# Nanobody variants against peptidase M22, glycoprotease YdiC

The target was peptidase M22, glycoprotease YdiC, from the unclassified Microgenomates group.

Target sequence (possibly a single domain): MRLYIDTSSNLSTTVSLGRKTLEIDTKESHSQVVIQSINKLLGHTPKNLSKLSEVRVNVGPGSFTGLRVGVAIANTLGFVLGIKVNGKKLLNSPPIEPKYQ

Starting nanobody, numbered sequentially: EVQLQESGGGLVQAGGSLRLSCAASGSISGILLMGWYRQAPGKQREVVAVILVFGYPKYVDSVKGRFTISRDNAKNTVYLQMNSLKPEDTAVYYCNVGKIVDGAREEWGKGTLVTVSS

Backbone model:
Amino acid sequence: MRLYIDTSSNLSTTVSLGRKTLEIDTKESHSQVVIQSINKLLGHTPKNLSKLSEVRVNVGPGSFTGLRVGVAIANTLGFVLGIKVNGKKLLNSPPIEPKYQ
Amino acid sequence: EVQLQESGGGLVQAGGSLRLSCAASGSISGILLMGWYRQAPGKQREVVAVILVFGYPKYVDSVKGRFTISRDNAKNTVYLQMNSLKPEDTAVYYCNVGKIVDGAREEWGKGTLVTVSS
């Protein structure tokens, strides 16, 4: 099962999970819309997350701010779930490191 | 701005249990990931466990089977149940939130001390 995220437009946000697609006007921030759409498409069933085999994200062209949101969400999901993003394995996910003193 | 309130640290004997809590408040929109890190004296801060807002925990190998992370979405609170504690688990435990604004952003709690005596 594949998750697709498109935040390239400031006017609308597209999220697809398998065959189901939501296209929503971007009234709120892109991150809120993407996160809410994923939750709705999962149907409040966390077990469906383990069935996800890859994430696809639109990397452009488009809104700079919108694209950064979509990519950040996709990379975070790829790291935690251990799945490919745009066909690439995240070998060393961005480590959450404390600030060096 | 996100505010993080940690609790549940303390002194416990080896083999014992503790439960940590971290409640997030303020600008909580866009939170995607919450978790726990720890720092022992003289060591670097390390990840312990993280969980997505959708569920799905991830653990460092040294705590698998002993620690359980969970989340109460209604309270924006993450918990860390720590069982079969060892002296090596002694550290300051920090709550961490990964928030998506226009990129990924981290917020940190002040930490709660866990001391495991032998």

All structures and changes in binding described here were computed, not measured.

## Round 1: Leu32→Phe/Val101→Thr/Ala104→Pro

In the binder, Leu32 of CDR1 lay against target Ile35, Ile73 and Thr76. In CDR3, Val101 grazed target Ser31 and Val69, and Ala104 grazed Ala72. Relative to the starting design, the changes were predicted to favor complex formation, and all three were carried forward.

Phe32 kept leucine's partners and added target Leu77, Pro104 settled against Ala72, and Thr101 stayed peripheral. A few contacts elsewhere lapsed, but the ring may have filled this largely nonpolar helical surface better.

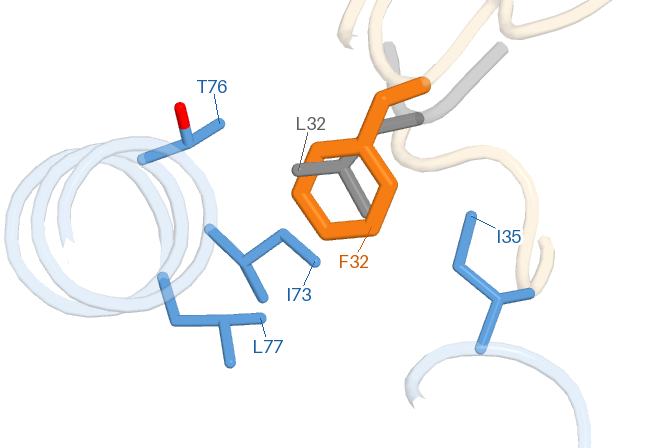
Leu32→Phe beside target Ile35, Ile73, Thr76 and Leu77, with the old side chain gray, the new one orange and target residues blue. Dashes in these pictures mark polar contacts in a single prediction; the description keeps to bonds found in a majority of the models.

## Round 2: Phe54→Trp/Tyr56→Ser/Pro57→Ile

In CDR2, Phe54 touched target Ile35, Ile38, Asn39 and Leu49, Tyr56 touched Leu49, Ser50 and Leu81, and Pro57 had no stable partner. In the modelled complex, the variant was strongly affinity-reducing and was discarded.

Trp54 added target Leu42, Leu77 and a hydrogen bond to the Ile35 backbone, but Ser56 only skimmed the surface and Ile57 made no lasting contact. Losing the tyrosine ring, or proline's restraint on the loop, may have outweighed the additions.

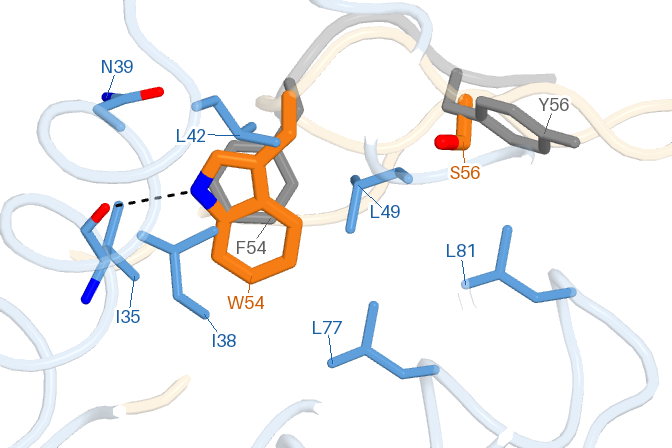
Phe54→Trp/Tyr56→Ser with target Ile35, Asn39, Leu49 and Leu81.

## Round 3: Gly55→Gln/Tyr56→Phe/Gly103→Ser

Binder Gly55 brushed target Pro46, Tyr56 rested on Leu49, Ser50 and Leu81, and Gly103 brushed Arg68 and Val69. The substitutions were predicted to be about neutral for affinity and were not kept.

Phe56 retained tyrosine's partners, suggesting that the ring mattered more than the hydroxyl. Gln55 and Ser103 hardly engaged the target.

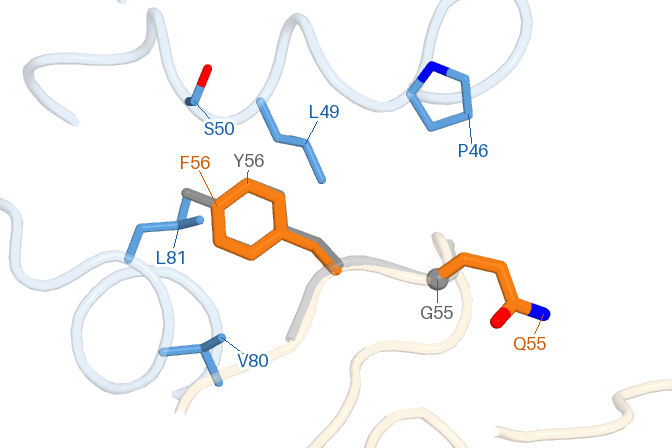
Gly55→Gln/Tyr56→Phe with target Pro46, Leu49, Ser50 and Leu81.

## Round 4: Phe32→Tyr/Leu52→Ile/Tyr56→Gln

Binder Phe32 contacted target Ile35, Ile73, Thr76 and Leu77, Leu52 contacted Leu77 and Val80, and Tyr56 covered Leu49, Ser50 and Leu81. The variant was expected to bind far less avidly than the best design so far and was dropped.

No reliable binding arrangement emerged. A buried hydroxyl at 32, altered branching at 52 or the missing ring at 56 could each have disturbed nonpolar packing.

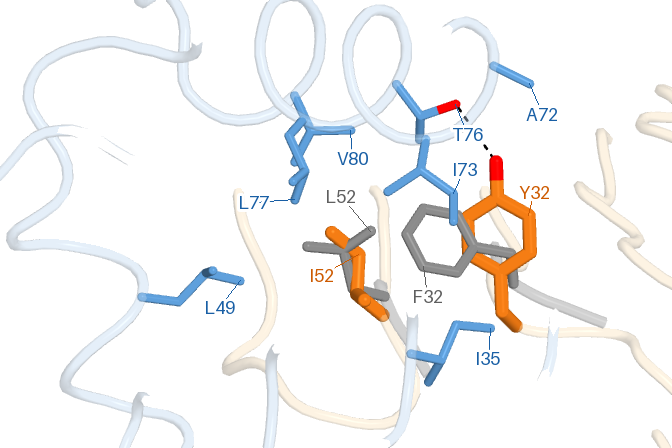
Phe32→Tyr/Leu52→Ile with target Ile35, Ile73, Leu77 and Val80.

## Round 5: Leu52→Gln/Gly55→Ala/Pro104→Ile

Binder Leu52 sat on target Leu77 and Val80, Gly55 skirted Pro46, and Pro104 met Ala72. The predicted grip loosened greatly, and the changes were set aside.

The complex could not be modelled with confidence. A polar amide at 52 plausibly suited its aliphatic neighbors poorly.

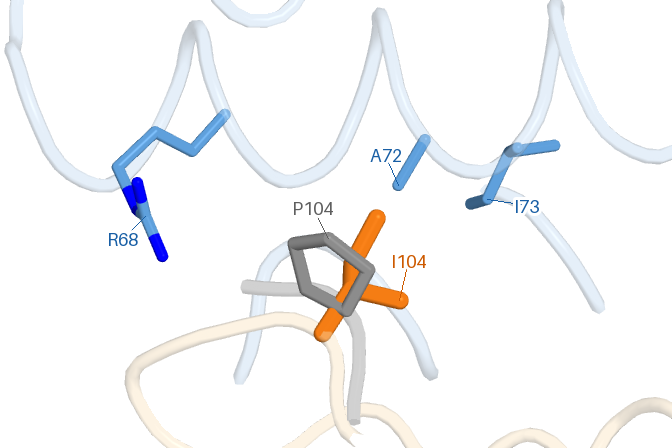
Pro104→Ile laid onto the earlier design's pose, with target Arg68, Ala72 and Ile73.

## Round 6: Phe32→Leu/Asp102→Gly/Pro104→Ala

Binder Phe32 reached target Leu77 among its other partners, Asp102 hydrogen-bonded to Arg68 through its backbone, and Pro104 met Ala72. With these changes, the binder was predicted to bind worse, so none was kept.

Gly102 preserved the bond and added a backbone bond to target Val69. However, Leu32 fell short of Leu77 and Ala104 only grazed Ala72, so thinner packing may have been responsible.

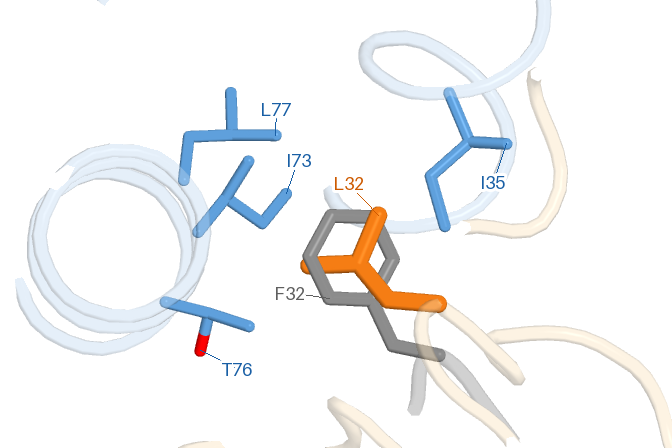
Phe32→Leu with target Ile35, Ile73, Thr76 and Leu77.

## Round 7: Phe32→Leu/Phe54→Gly/Gly55→Ala

Binder Phe32 and Phe54 shared target Ile35, the former extending to Leu77 and the latter to Leu49, while Gly55 brushed Pro46. Relative to the best design so far, the changes seemed to strongly disfavor the modelled complex and were rejected.

The binder adopted a different pose, in which Leu32 retained only Ile35 and neither Gly54 nor Ala55 held a contact. Removing both rings probably left too little to anchor it.

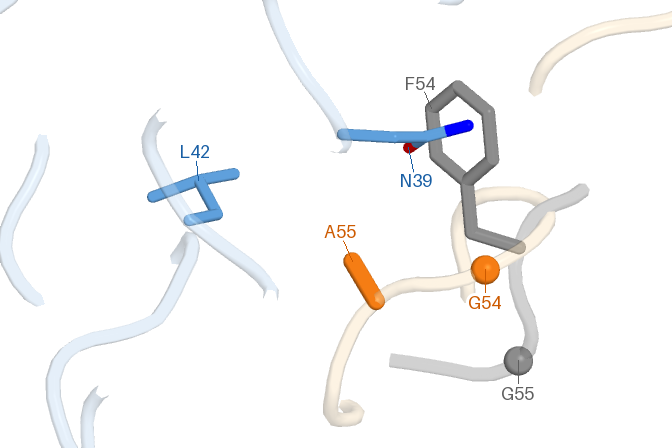
Phe54→Gly/Gly55→Ala near target Asn39 and Leu42, with the old binder laid onto the new pose.

## Round 8: Val50→Phe/Val53→Ile/Ile100→Leu

Binder Val50 lightly touched target Phe79 and Val80, and Val53 brushed Ile35. Ile100 lay on Val69, Ala72 and Ile73, with its backbone hydrogen-bonded to Ser31. The variant was computed to be strongly affinity-reducing and was discarded.

Its placement on the target was uncertain. All three side chains stayed nonpolar, so bulk or shape was a likelier cause than polarity.

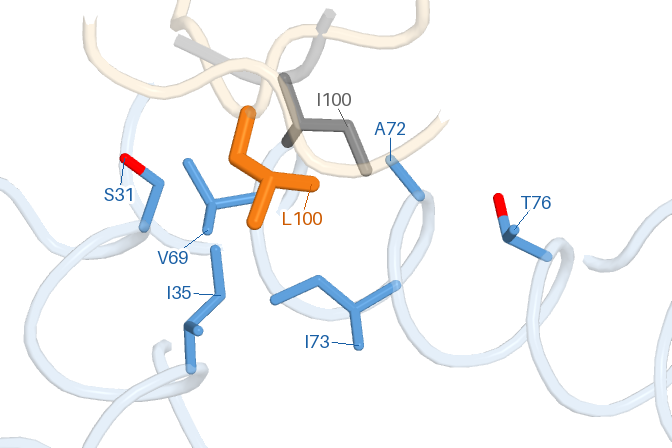
Ile100→Leu with target Ser31, Val69, Ala72 and Ile73.

## Round 9: Tyr56→Phe/Ile100→Trp/Asp102→Gln

Binder Tyr56 covered target Leu49, Ser50 and Leu81, Ile100 covered Val69, Ala72 and Ile73, and the Asp102 backbone bonded to Arg68. The substitutions reduced predicted affinity and were not retained.

Phe56 added target Pro46 and Lys47, whereas Trp100 lost Ile73 and Gln102 lost the Arg68 bond. Since Phe56 had appeared in the neutral round 3 variant, the CDR3 changes were the likelier cause.

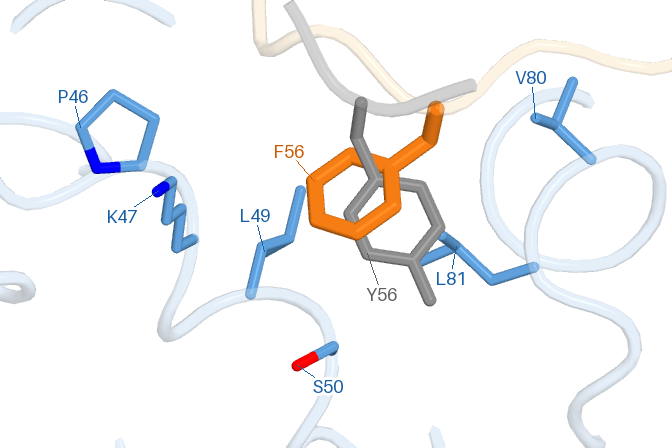
Tyr56→Phe with target Pro46, Lys47, Leu49, Ser50 and Leu81.

## Round 10: Leu33→Glu/Val53→Phe/Gly55→Val

Binder Leu33, in CDR1, rested on target Thr76 and Val80, while Val53 and Gly55 only skimmed Ile35 and Pro46. The variant was expected to bind much less avidly than the best design so far and was dropped.

No dependable complex was obtained. A carboxylate against uncharged target residues would be costly to desolvate, and the bulkier CDR2 residues may also have interfered.

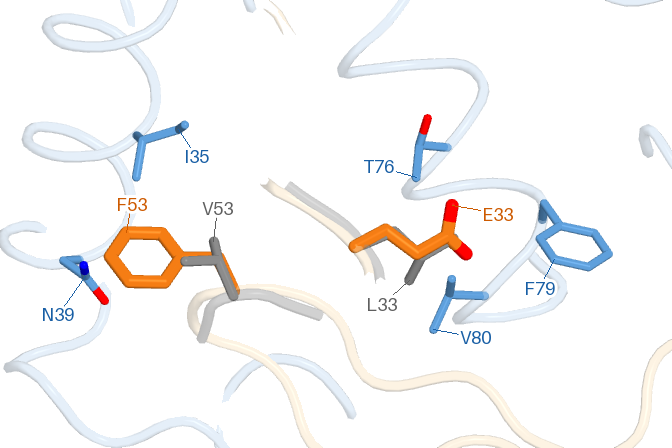
Leu33→Glu/Val53→Phe laid onto the earlier design's pose, with target Ile35, Thr76 and Val80.

## Round 11: Leu33→Asp/Phe54→Arg/Ile100→Tyr

Binder Leu33 met target Thr76 and Val80, Phe54 met Ile35, Ile38, Asn39 and Leu49, and Ile100 met Val69, Ala72 and Ile73. The computed grip loosened sharply, and the variant was abandoned.

The model gave no trustworthy pose. Charges at two mostly nonpolar sites and a large ring at 100 were all plausible liabilities.

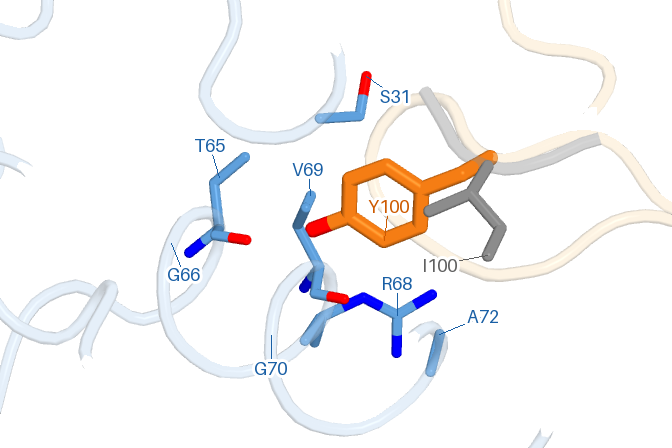
Ile100→Tyr laid onto the earlier design's pose, with target Ser31, Arg68, Val69 and Ala72.

## Round 12: Phe32→Leu/Lys99→Arg/Thr101→Val

Binder Phe32 spanned target Ile35, Ile73, Thr76 and Leu77, Lys99 had no regular partner, and Thr101 grazed Ser31 and Val69. With these changes, the binder was predicted to bind worse, and they were not adopted.

Leu32 again missed Leu77, while Arg99 and Val101 engaged no more than their predecessors. This pointed to the ring at 32, although no variant isolated it.

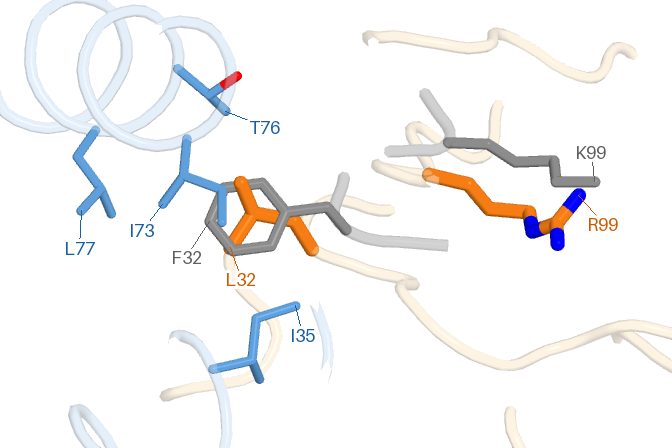
Phe32→Leu/Lys99→Arg with target Ile35, Ile73, Thr76 and Leu77.

## Round 13: Leu33→Lys/Ile100→Val/Asp102→Gly

Binder Leu33 touched target Thr76 and Val80, Ile100 touched Val69, Ala72 and Ile73, and the backbones of Ile100 and Asp102 bonded to Ser31 and Arg68, respectively. Relative to the best design so far, the changes were predicted to strongly disfavor complex formation and were discarded.

Lys33 lost Val80, Val100 lost Val69 and Ala72, and both backbone bonds disappeared. A new bond from binder Thr101 to target Ser31 apparently could not compensate.

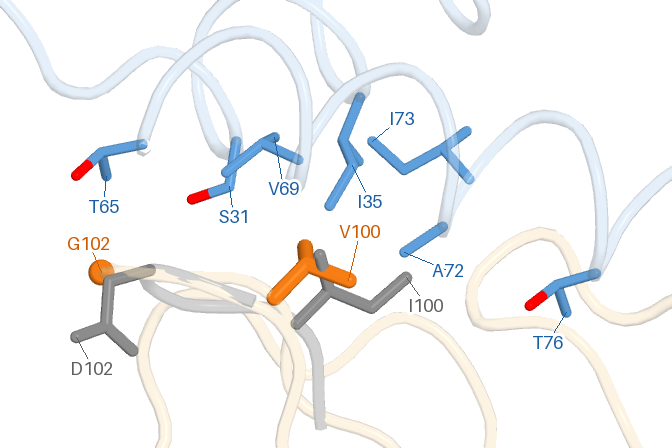
Ile100→Val/Asp102→Gly with target Ser31, Thr65, Val69, Ala72 and Ile73.

## Round 14: Phe54→Trp/Gly98→Leu/Pro104→Ala

Binder Phe54 lay on target Ile35, Ile38, Asn39 and Leu49, Gly98 in CDR3 made no persistent contact, and Pro104 met Ala72. In the modelled complex, the variant was affinity-enhancing, and all three changes were carried forward.

Trp54 added target Pro46 and Leu77, Leu98 reached Thr76, and binder framework Val47 met Phe79. The broader nonpolar coverage probably outweighed Ala104's lighter touch on Ala72. Unlike in round 2, Trp54 was accompanied by Tyr56 and Pro57.

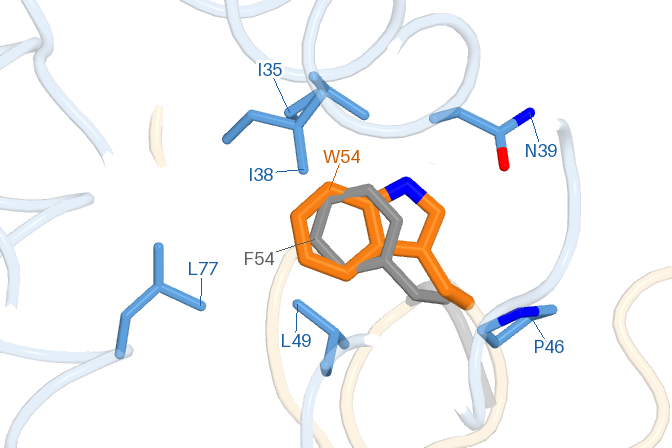
Phe54→Trp with target Ile35, Ile38, Asn39, Pro46, Leu49 and Leu77.

## Round 15: Phe32→Tyr/Leu52→Gly/Lys58→Val

Binder Phe32 and Leu52 shared target Leu77. Lys58, in CDR2, lay along Phe79 and Val80 and hydrogen-bonded to the Phe79 backbone. The substitutions greatly reduced predicted affinity and were rejected.

As in round 4, a Tyr32 variant could not be placed reliably. Glycine at 52 may also have left a cavity, and valine could not supply lysine's hydrogen bond.

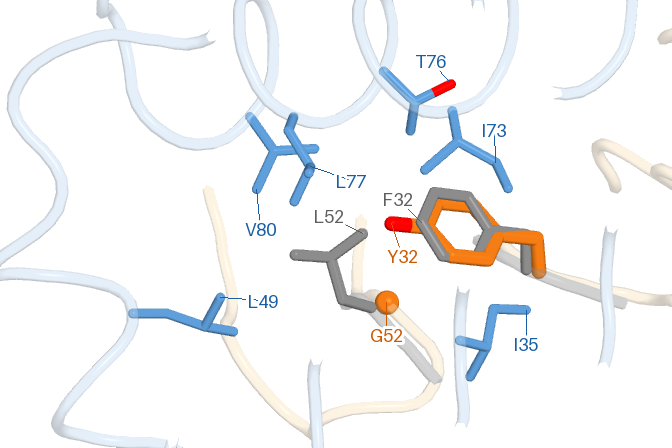
Phe32→Tyr/Leu52→Gly with target Ile35, Ile73, Leu77 and Val80.

## Round 16: Tyr56→Ser/Ile100→Val/Ala104→Pro

Binder Tyr56 covered target Leu49, Ser50, Val80 and Leu81, Ile100 covered Val69, Ala72 and Ile73, and Ala104 grazed Ala72. The variant was expected to bind less avidly than the best design so far and was not kept.

Pro104 gained packing against target Arg68 and Ala72, but Ser56 made only glancing contacts, and Val100 kept just Ile73 and lost the Ser31 bond. Both smaller side chains probably underfilled their sites.

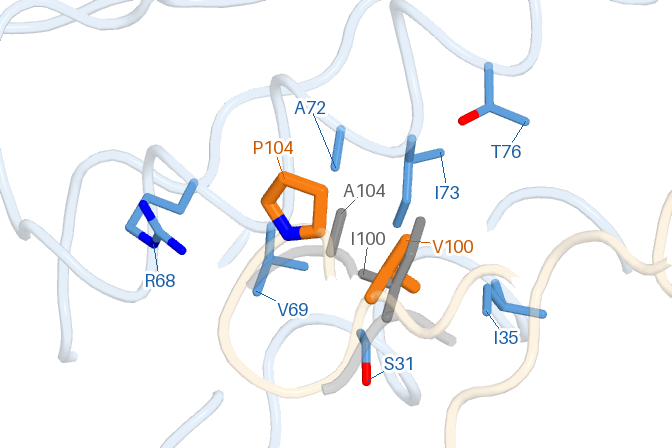
Ile100→Val/Ala104→Pro with target Ser31, Arg68, Val69, Ala72 and Ile73.

## Round 17: Leu33→His/Leu52→Ile/Lys58→Arg

Binder Leu33 touched target Thr76 and Val80, Leu52 touched Leu77 and Val80, and Lys58 bonded to the Phe79 backbone. The predicted grip loosened greatly, and the changes were dropped.

His33 hydrogen-bonded to Thr76 but lost Val80, Ile52 lost Leu77, and Arg58 reached target Leu91 but lost the Phe79 bond. New hydrogen bonds from binder Trp54 and Tyr56 apparently did not offset the poorer central packing.

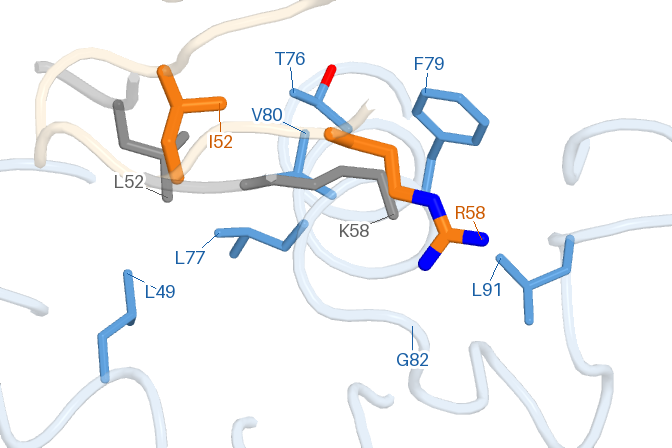
Leu52→Ile/Lys58→Arg with target Leu77, Phe79, Val80 and Leu91.

## Best design and what the target favors

The round 14 design was the best overall. It carried Leu32→Phe/Phe54→Trp/Gly98→Leu/Val101→Thr, had a confidently modelled interface and was predicted to bind far better than the starting nanobody.

Final sequence: EVQLQESGGGLVQAGGSLRLSCAASGSISGIFLMGWYRQAPGKQREVVAVILVWGYPKYVDSVKGRFTISRDNAKNTVYLQMNSLKPEDTAVYYCNVLKITDGAREEWGKGTLVTVSS

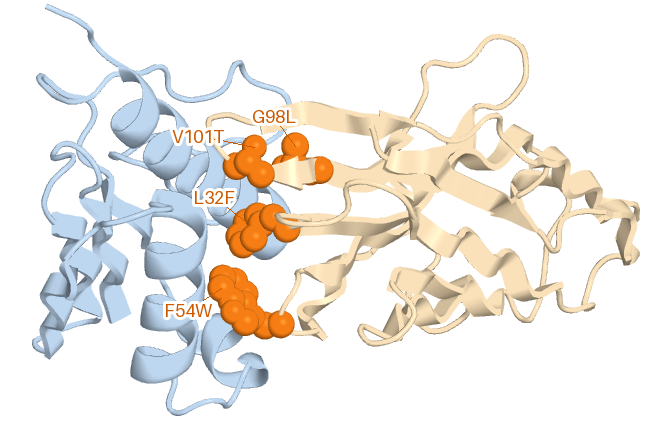
The final complex, with the target pale blue, the binder pale orange and side chains that differ from the start as orange spheres.

Because changes always came in groups, individual preferences remained inferences. The predictions favored broad nonpolar coverage of the target's helices, with aromatic rings at three binder positions: Phe32 over target Ile35, Ile73, Thr76 and Leu77; Trp54 from Ile35 across to Leu49; and tyrosine or phenylalanine at 56 over Leu49 and Leu81.

Alongside these rings, they favored aliphatic side chains: Leu33 and Leu52 around target Val80, Leu98 on Thr76, and Ile100 on Val69, Ala72 and Ile73. The best design also kept hydrogen bonds from binder Lys58 to the target's Phe79 backbone and from the Ile100 backbone to target Ser31.

The predictions disfavored variants with charged or polar residues at binder position 33, leucine or tyrosine at 32, glycine or arginine at 54, no ring at 56, or any tested replacement of Leu52 or Ile100. Extra hydrogen bonds did not rescue variants that gave up nonpolar packing.